The target is DNA primase.

Target sequence: MSYPNHKNRKYKFRLNKDLLPRVPEYLSEHGFEHDRSKTWSMILCPFHDDTNPSLSINLNIGCFNCFACGTKGGDLIAFHMKFKKISFIDACKDLGAWEECK

Starting binder sequence: DELEEIAKKIGSSPEDKLQSFYLIHSVLMKSVRGSQKVYIRMYRKKNALMDRLQNGEASFEDVASLLKELKSKSNVSKKEFEKAIRIAKKVLSQ

This is the structural model for those sequences.
């Protein structure tokens, strides 16, 4: 990889993943019971009428898959988008990760 | 057709274009088959590529390579794959 591309700053805003909340803190804040002792935790799926935990979520990056309804995504942003039914950019803003580039 | 809807709504800003790439990947991931490990690796690669795109450290060739690998692990048709590549090229050519 070459030098950091400091001259290609066309973005006014960017996703800064370092500003995303930690997944366990996000889950607690939104009322999702989970087991912090595991890298993968089962939670009640908010995307279908779930009575037993069926959604597996990674507590480091927030990728998830529901084994009952098939809803899935690759990170906490995708989870939040589906949970709040909002766009990618709005989810980044909601999560505090939409950072001004100067 | 989800890809065509994305193509109709490619915004003019770099941020809107990054969103369109995120959505293209999400659509194609619906057809990925394999173990949970395969699934997670594909999402991790997309996340890393988005960082590189935002830093000006990635090109269309990097995006095409990711989508090709995704196709190889999926039931995505040749037609749908070629559509995704065409749209990604529009996203990155600006």
């Amino acid at each position: 990889m070459s030098y950091p591309n400091h001259k290609n700053r066309k973005y006014k805003f960017r996703l800064n993943k370092d500003l995303l909340p930690r997944v366990p803190e996000y889950l607690s804040e939104h009322g999702f019971e989970h087991d912090r002792s595991k890298t993968w935790s089962m939670i009640l799926c908010p995307f279908h009428d779930d009575t037993n935990p069926s959604l597996s979520i990674n507590l480091n990056i927030g990728c998830f898959n529901c084994f009952a309804c098939g809803t899935k995504g690759g990170d906490l942003i995708a989870f939040h988008m589906k949970f709040k039914k909002i766009s990618f950019i709005d989810a980044c803003k909601d999560l505090g990760a939409w950072e001004e580039c100067k | 057709d989800e890809l065509e809807e994305i193509a109709k709504k490619i915004g003019s800003s770099p941020e809107d274009k990054l969103q369109s790439f995120y959505l293209i990947h999400s659509v194609l991931m619906k057809s990925v088959r394999g173990s949970q490990k395969v699934y997670i690796r594909m999402y991790r690669k997309k996340n890393a590529l988005m960082d590189r795109l935002q830093n000006g450290e990635a090109s269309f060739e990097d995006v095409a390579s990711l989508l090709k690998e995704l196709k190889s692990k999926s039931n995505v048709s040749k037609k749908e794959f070629e559509k995704a590549i065409r749209i990604a090229k529009k996203v990155l050519s600006q």

All structures and outcomes here are computed, so each verdict rests on a prediction rather than a measurement.

Problem: Would passing over the binder mutations Q19N and V27M mean missing a better design?

Solution: No, predicted binding falls far below that of the starting design. Binder Q19 lies against target F88 and I89 and hydrogen bonds to the I89 backbone, while binder V27 has no steady contact. The variant cannot be placed reliably, perhaps because asparagine is too short for that bond.

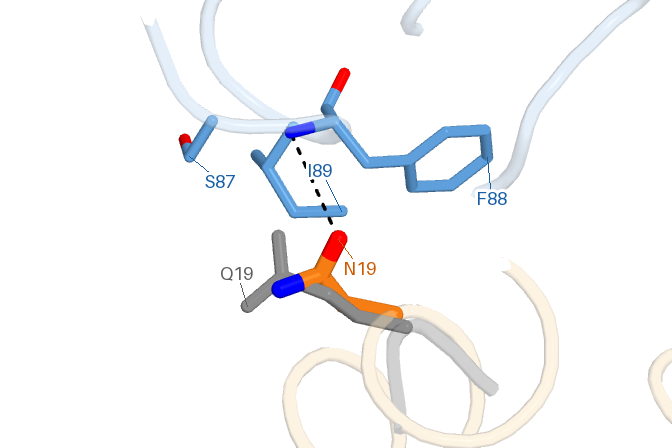
Q19N near target S87, F88 and I89, with the old side chain gray, the new one orange and target residues blue. Throughout, dashed lines are the polar contacts of just the one model drawn; the description keeps to bonds found in a majority of the models.

Problem: With Y22M and N55Y, is binding stronger or weaker?

Solution: Far weaker in the prediction, with no dependable binding mode. Binder Y22 hydrogen bonds to target D75 and the A78 backbone and rests against M81 and F88, whereas binder N55 only grazes target R14. Losing tyrosine's ring and hydroxyl is the likelier cause.

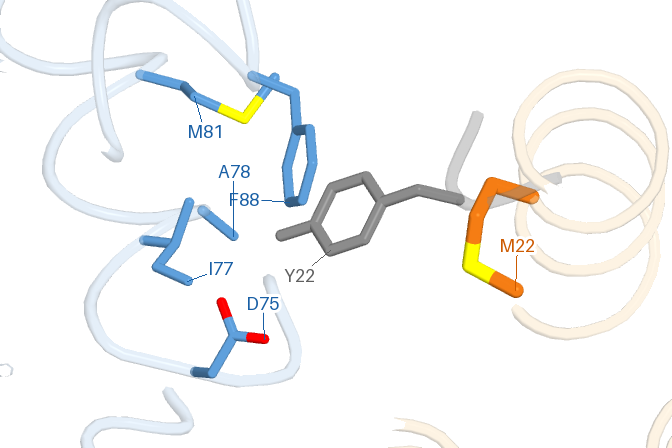
Y22M, overlaid on the earlier pose, near target D75, A78, M81 and F88.

Problem: Would E15V with D51E help or hurt the interaction?

Solution: The pair is predicted to hurt badly. Binder E15 contacts target Y11 and W98 and hydrogen bonds to the backbone of K12 and F13; binder D51 forms a salt bridge with target K17. Valine's side chain cannot hydrogen bond, which may explain why no convincing complex emerges.

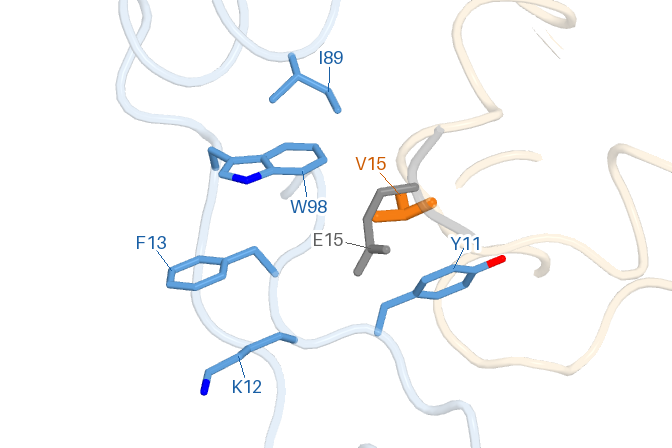
E15V near target Y11, K12, F13 and W98.

Problem: Would dropping Q19R mean missing a better binder?

Solution: No, modelled binding declines and the binder's placement becomes uncertain. Long, charged arginine probably cannot reproduce glutamine's fit against target F88 and I89.

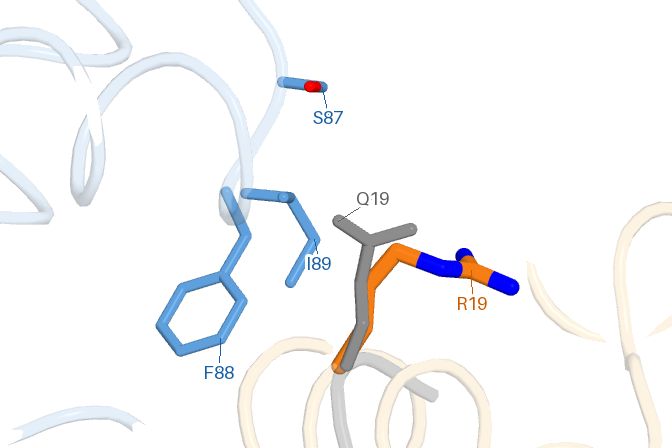
Q19R near target S87, F88 and I89.

Problem: Is the Y43T variant's binding stronger or weaker?

Solution: Neither; it is predicted to be about equal, so the starting design remains the current lead. Tyrosine covers target G73 and G74, while threonine touches target I61 and G74 and hydrogen bonds to the latter's backbone. Binder Q36 gains a hydrogen bond to target S56, and binder I40 meets target I61, possibly offsetting the lost ring.

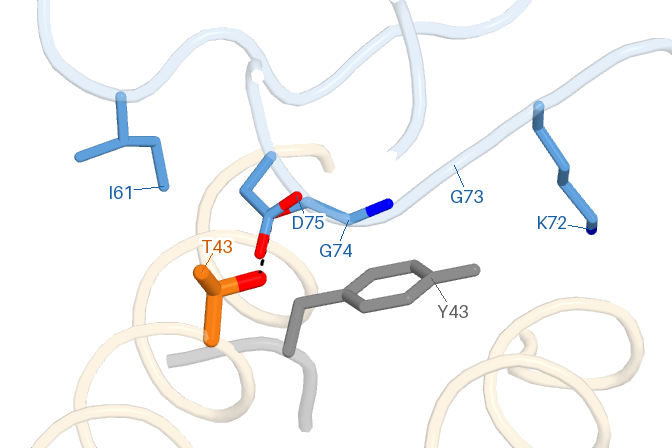
Y43T near target I61, G73 and G74.

Problem: Would L23N with L92F help or hurt?

Solution: They help greatly in the prediction, and this variant becomes the current lead. Binder position 23 only brushes target M81 before and after, and binder position 92 has no steady contact either way. The contacts do not explain the gain.

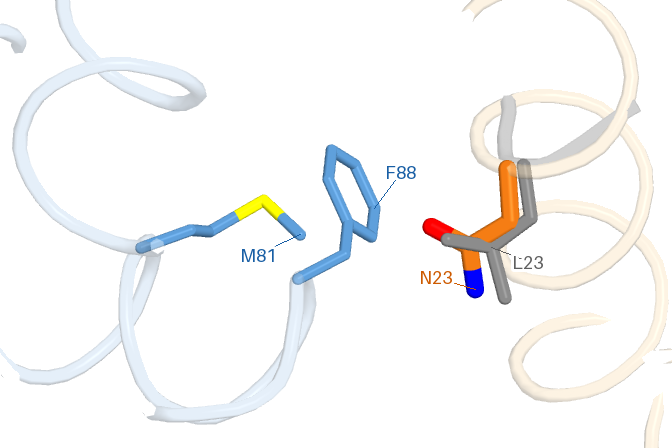
L23N near target M81 and F88.

Problem: Would skipping P14Y with E15L mean missing a better binder?

Solution: No, expected binding drops sharply, with no reliable arrangement of the two chains. In the current lead, P14 sits against target R9 and Y11. Tyrosine may crowd that spot, and leucine cannot replace glutamate's hydrogen bonds to target K12 and F13.

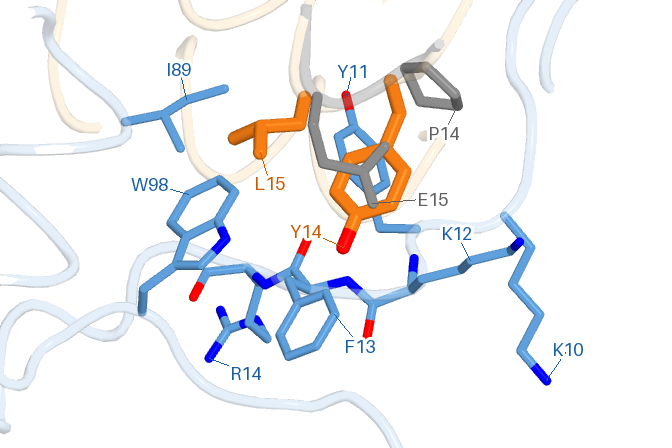
P14Y and E15L, overlaid on the earlier pose, near target Y11, K12, F13 and W98.

Problem: Does D16E make binding stronger or weaker?

Solution: Neither; computed binding is about equal, and the mutation is not kept. Both acidic side chains merely skim target I89, so the extra length seems to matter little.

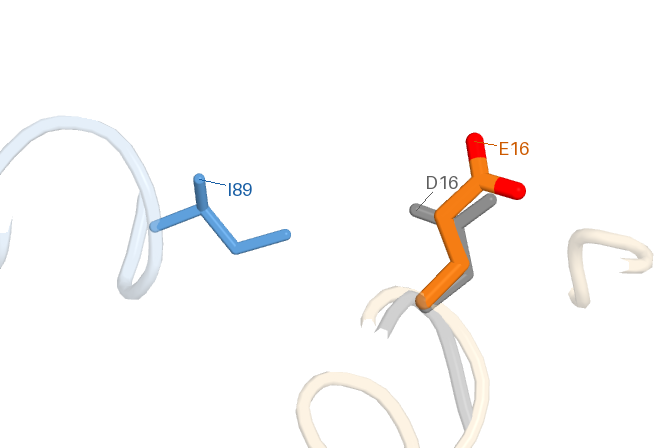
D16E near target I89.

Problem: Would D51E with F60Y help or hurt?

Solution: They are predicted to help, and both join the current lead. The salt bridge from binder position 51 moves from target K17 to R14, while binder position 60 has no steady contact before or after. Glutamate's longer reach may suit R14, though neither mutation is tested alone. This also points to E15V as the likelier cause of the earlier loss involving D51E.

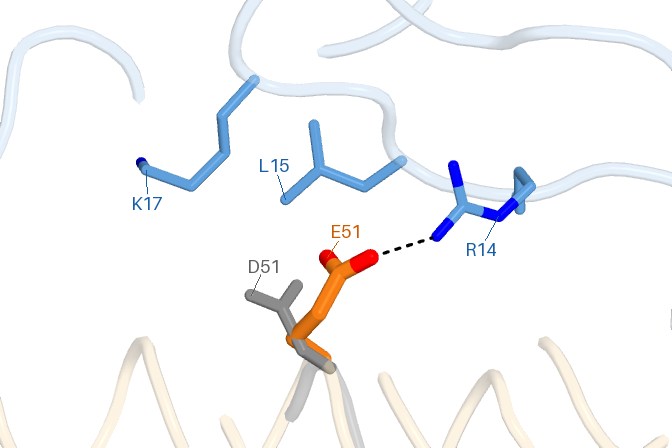
D51E near target R14, L15 and K17.

Problem: Would leaving out L18Y with K46R mean missing a better binder?

Solution: No, predicted binding is far weaker, and the variant has no trustworthy placement. Binder L18 leans on target Y11, and binder K46 forms a salt bridge with target D75. Arginine keeps the charge, so the bulk or shape of either replacement may be responsible.

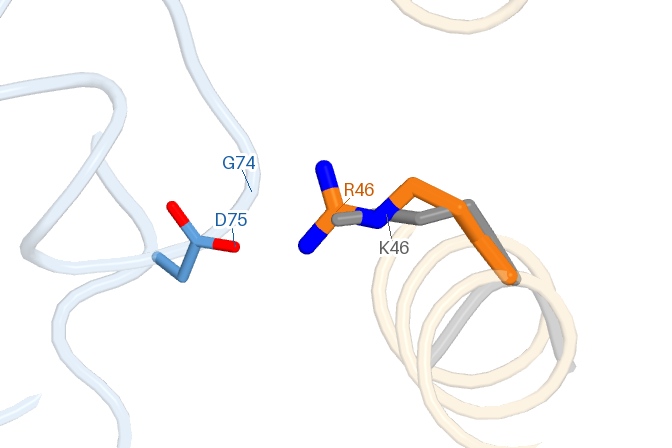
K46R, overlaid on the earlier pose, near target G74 and D75.

Problem: With Q19N alone, is binding stronger or weaker?

Solution: Much weaker as modelled, with no clear binding mode. In the current lead, Q19 hydrogen bonds to the backbone of both target F88 and I89. Asparagine offers the same amide on a chain one carbon shorter, suggesting that reach matters.

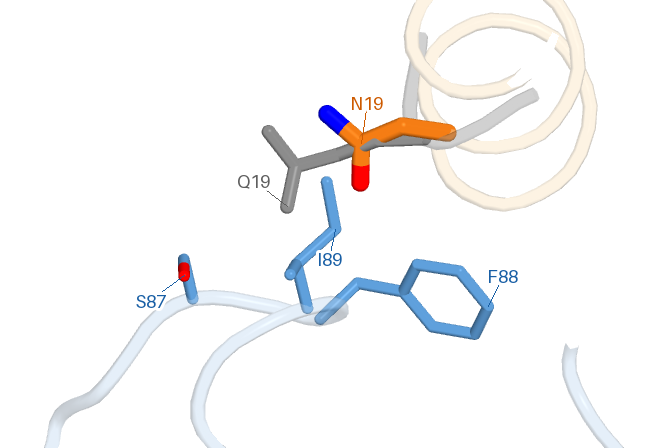
Q19N near target S87, F88 and I89.

Problem: Would Y43R with F92P help or hurt?

Solution: They hurt predicted binding severely, leaving the complex uncertain. Binder Y43 lies over target G73 and G74 and hydrogen bonds to the G74 backbone, a fit arginine may not match. Binder F92 has no steady target contact, but proline could disrupt its helix.

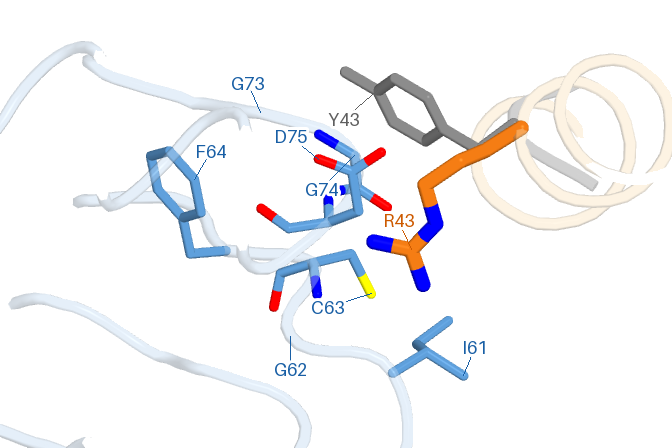
Y43R, overlaid on the earlier pose, near target I61, G73, G74 and D75.

Problem: Would setting aside E15R with D16W mean missing a better binder?

Solution: No, computed binding falls steeply, and no dependable complex appears. Arginine reverses the charge where binder E15 bonds to the backbone of target K12 and F13, probably breaking those bonds. Tryptophan also adds bulk where binder D16 hardly reaches target I89.

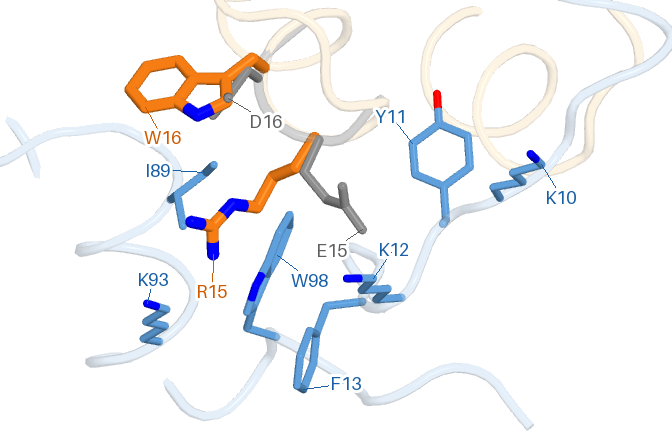
E15R and D16W, overlaid on the earlier pose, near target Y11, K12, F13, I89 and W98.

Problem: Is the Q19H variant's binding stronger or weaker?

Solution: Far weaker by prediction, with the binder's position unresolved. Histidine can hydrogen bond, but its rigid ring probably cannot meet the backbone of target F88 and I89 as glutamine does.

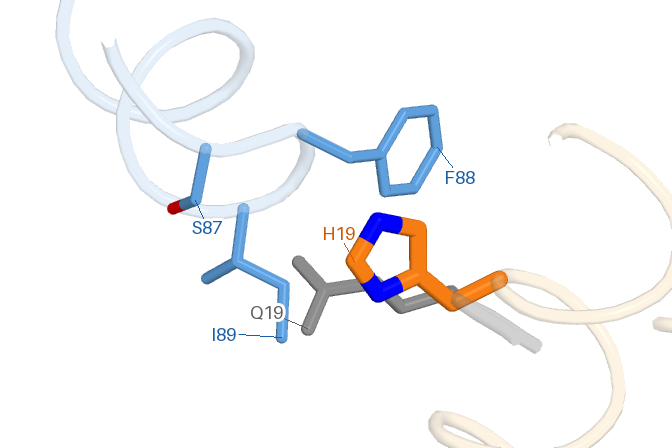
Q19H near target S87, F88 and I89.

Problem: Would E15M with D16N help or hurt?

Solution: They are expected to hurt greatly, and the variant cannot be positioned with confidence. Methionine roughly matches glutamate's length but lacks its carboxylate for bonding to target K12 and F13. That fits every loss involving binder E15, although it is never mutated alone.

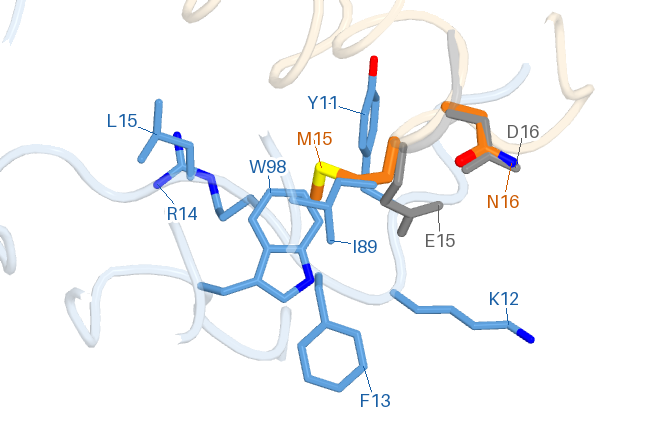
E15M and D16N, overlaid on the earlier pose, near target Y11, K12, F13, I89 and W98.

Problem: Would dropping V32A mean missing a better binder?

Solution: Yes, it is predicted to bind better, and it joins the current lead. Valine in this binder loop only grazes target K72, whereas alanine makes a backbone hydrogen bond to it, as binder M29 now does too. The smaller side chain may let the backbone settle closer, apparently outweighing the new approach of two positive charges, binder K30 and target K82.

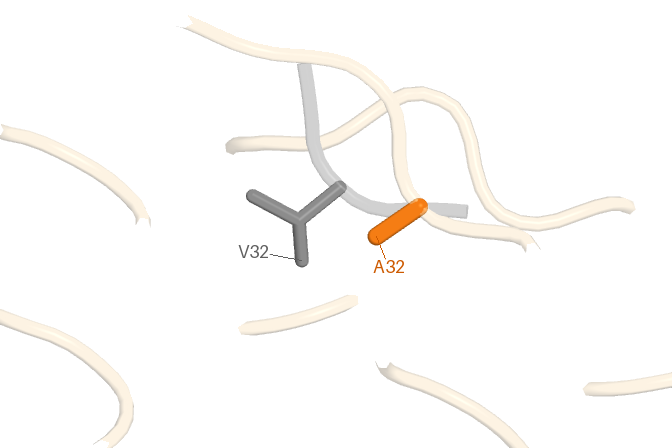
V32A, with no target residue close enough to be drawn.

Problem: Does N23W make binding stronger or weaker?

Solution: Far weaker in the model. Binder N23 lightly touches target M81 and F88, but tryptophan finds no steady contact, and binder Y39 loses its hydrogen bond to target K72. The large ring may shift how the binder sits.

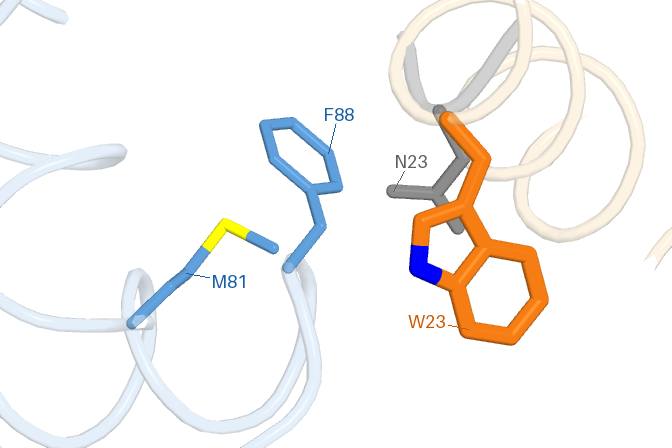
N23W near target M81 and F88.

The best design overall carries L23N, V32A, D51E, F60Y and L92F, and is predicted to bind far better than the start.

Final binder sequence: DELEEIAKKIGSSPEDKLQSFYNIHSVLMKSARGSQKVYIRMYRKKNALMERLQNGEASYEDVASLLKELKSKSNVSKKEFEKAIRIAKKVFSQ

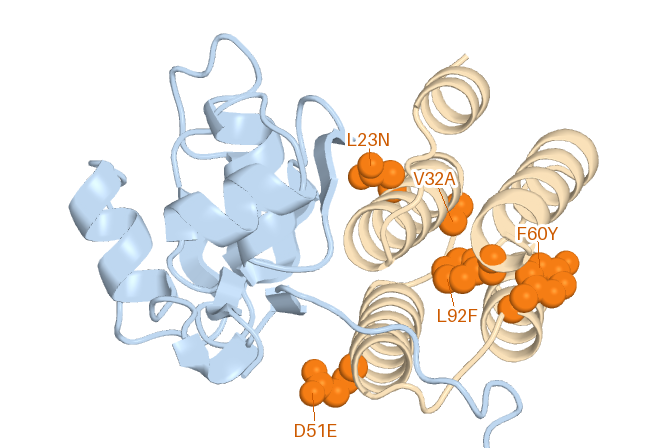
The whole final complex, with the target pale blue, the binder pale orange and side chains that differ from the start as orange spheres.

The predictions favor three anchors on the binder's second helix: glutamate at 15 for the backbone of target K12 and F13, glutamine at 19 for target F88 and I89, and tyrosine at 22 for target D75, A78, M81 and F88. The case for Q19 is firmest, since it rests on single mutations.

On the binder's third helix, they favor lysine at 46 facing target D75, an acid at 51 (probably best as glutamate reaching target R14), and tyrosine or threonine at 43 over target G74. In the preceding loop, alanine at 32 suits backbone bonding to target K72.

They argue against replacing the anchors or putting tryptophan at binder position 23 and, from paired mutations only, suggest caution with extra bulk at 14, 16 and 18, arginine at 43 or 46, and proline at 92.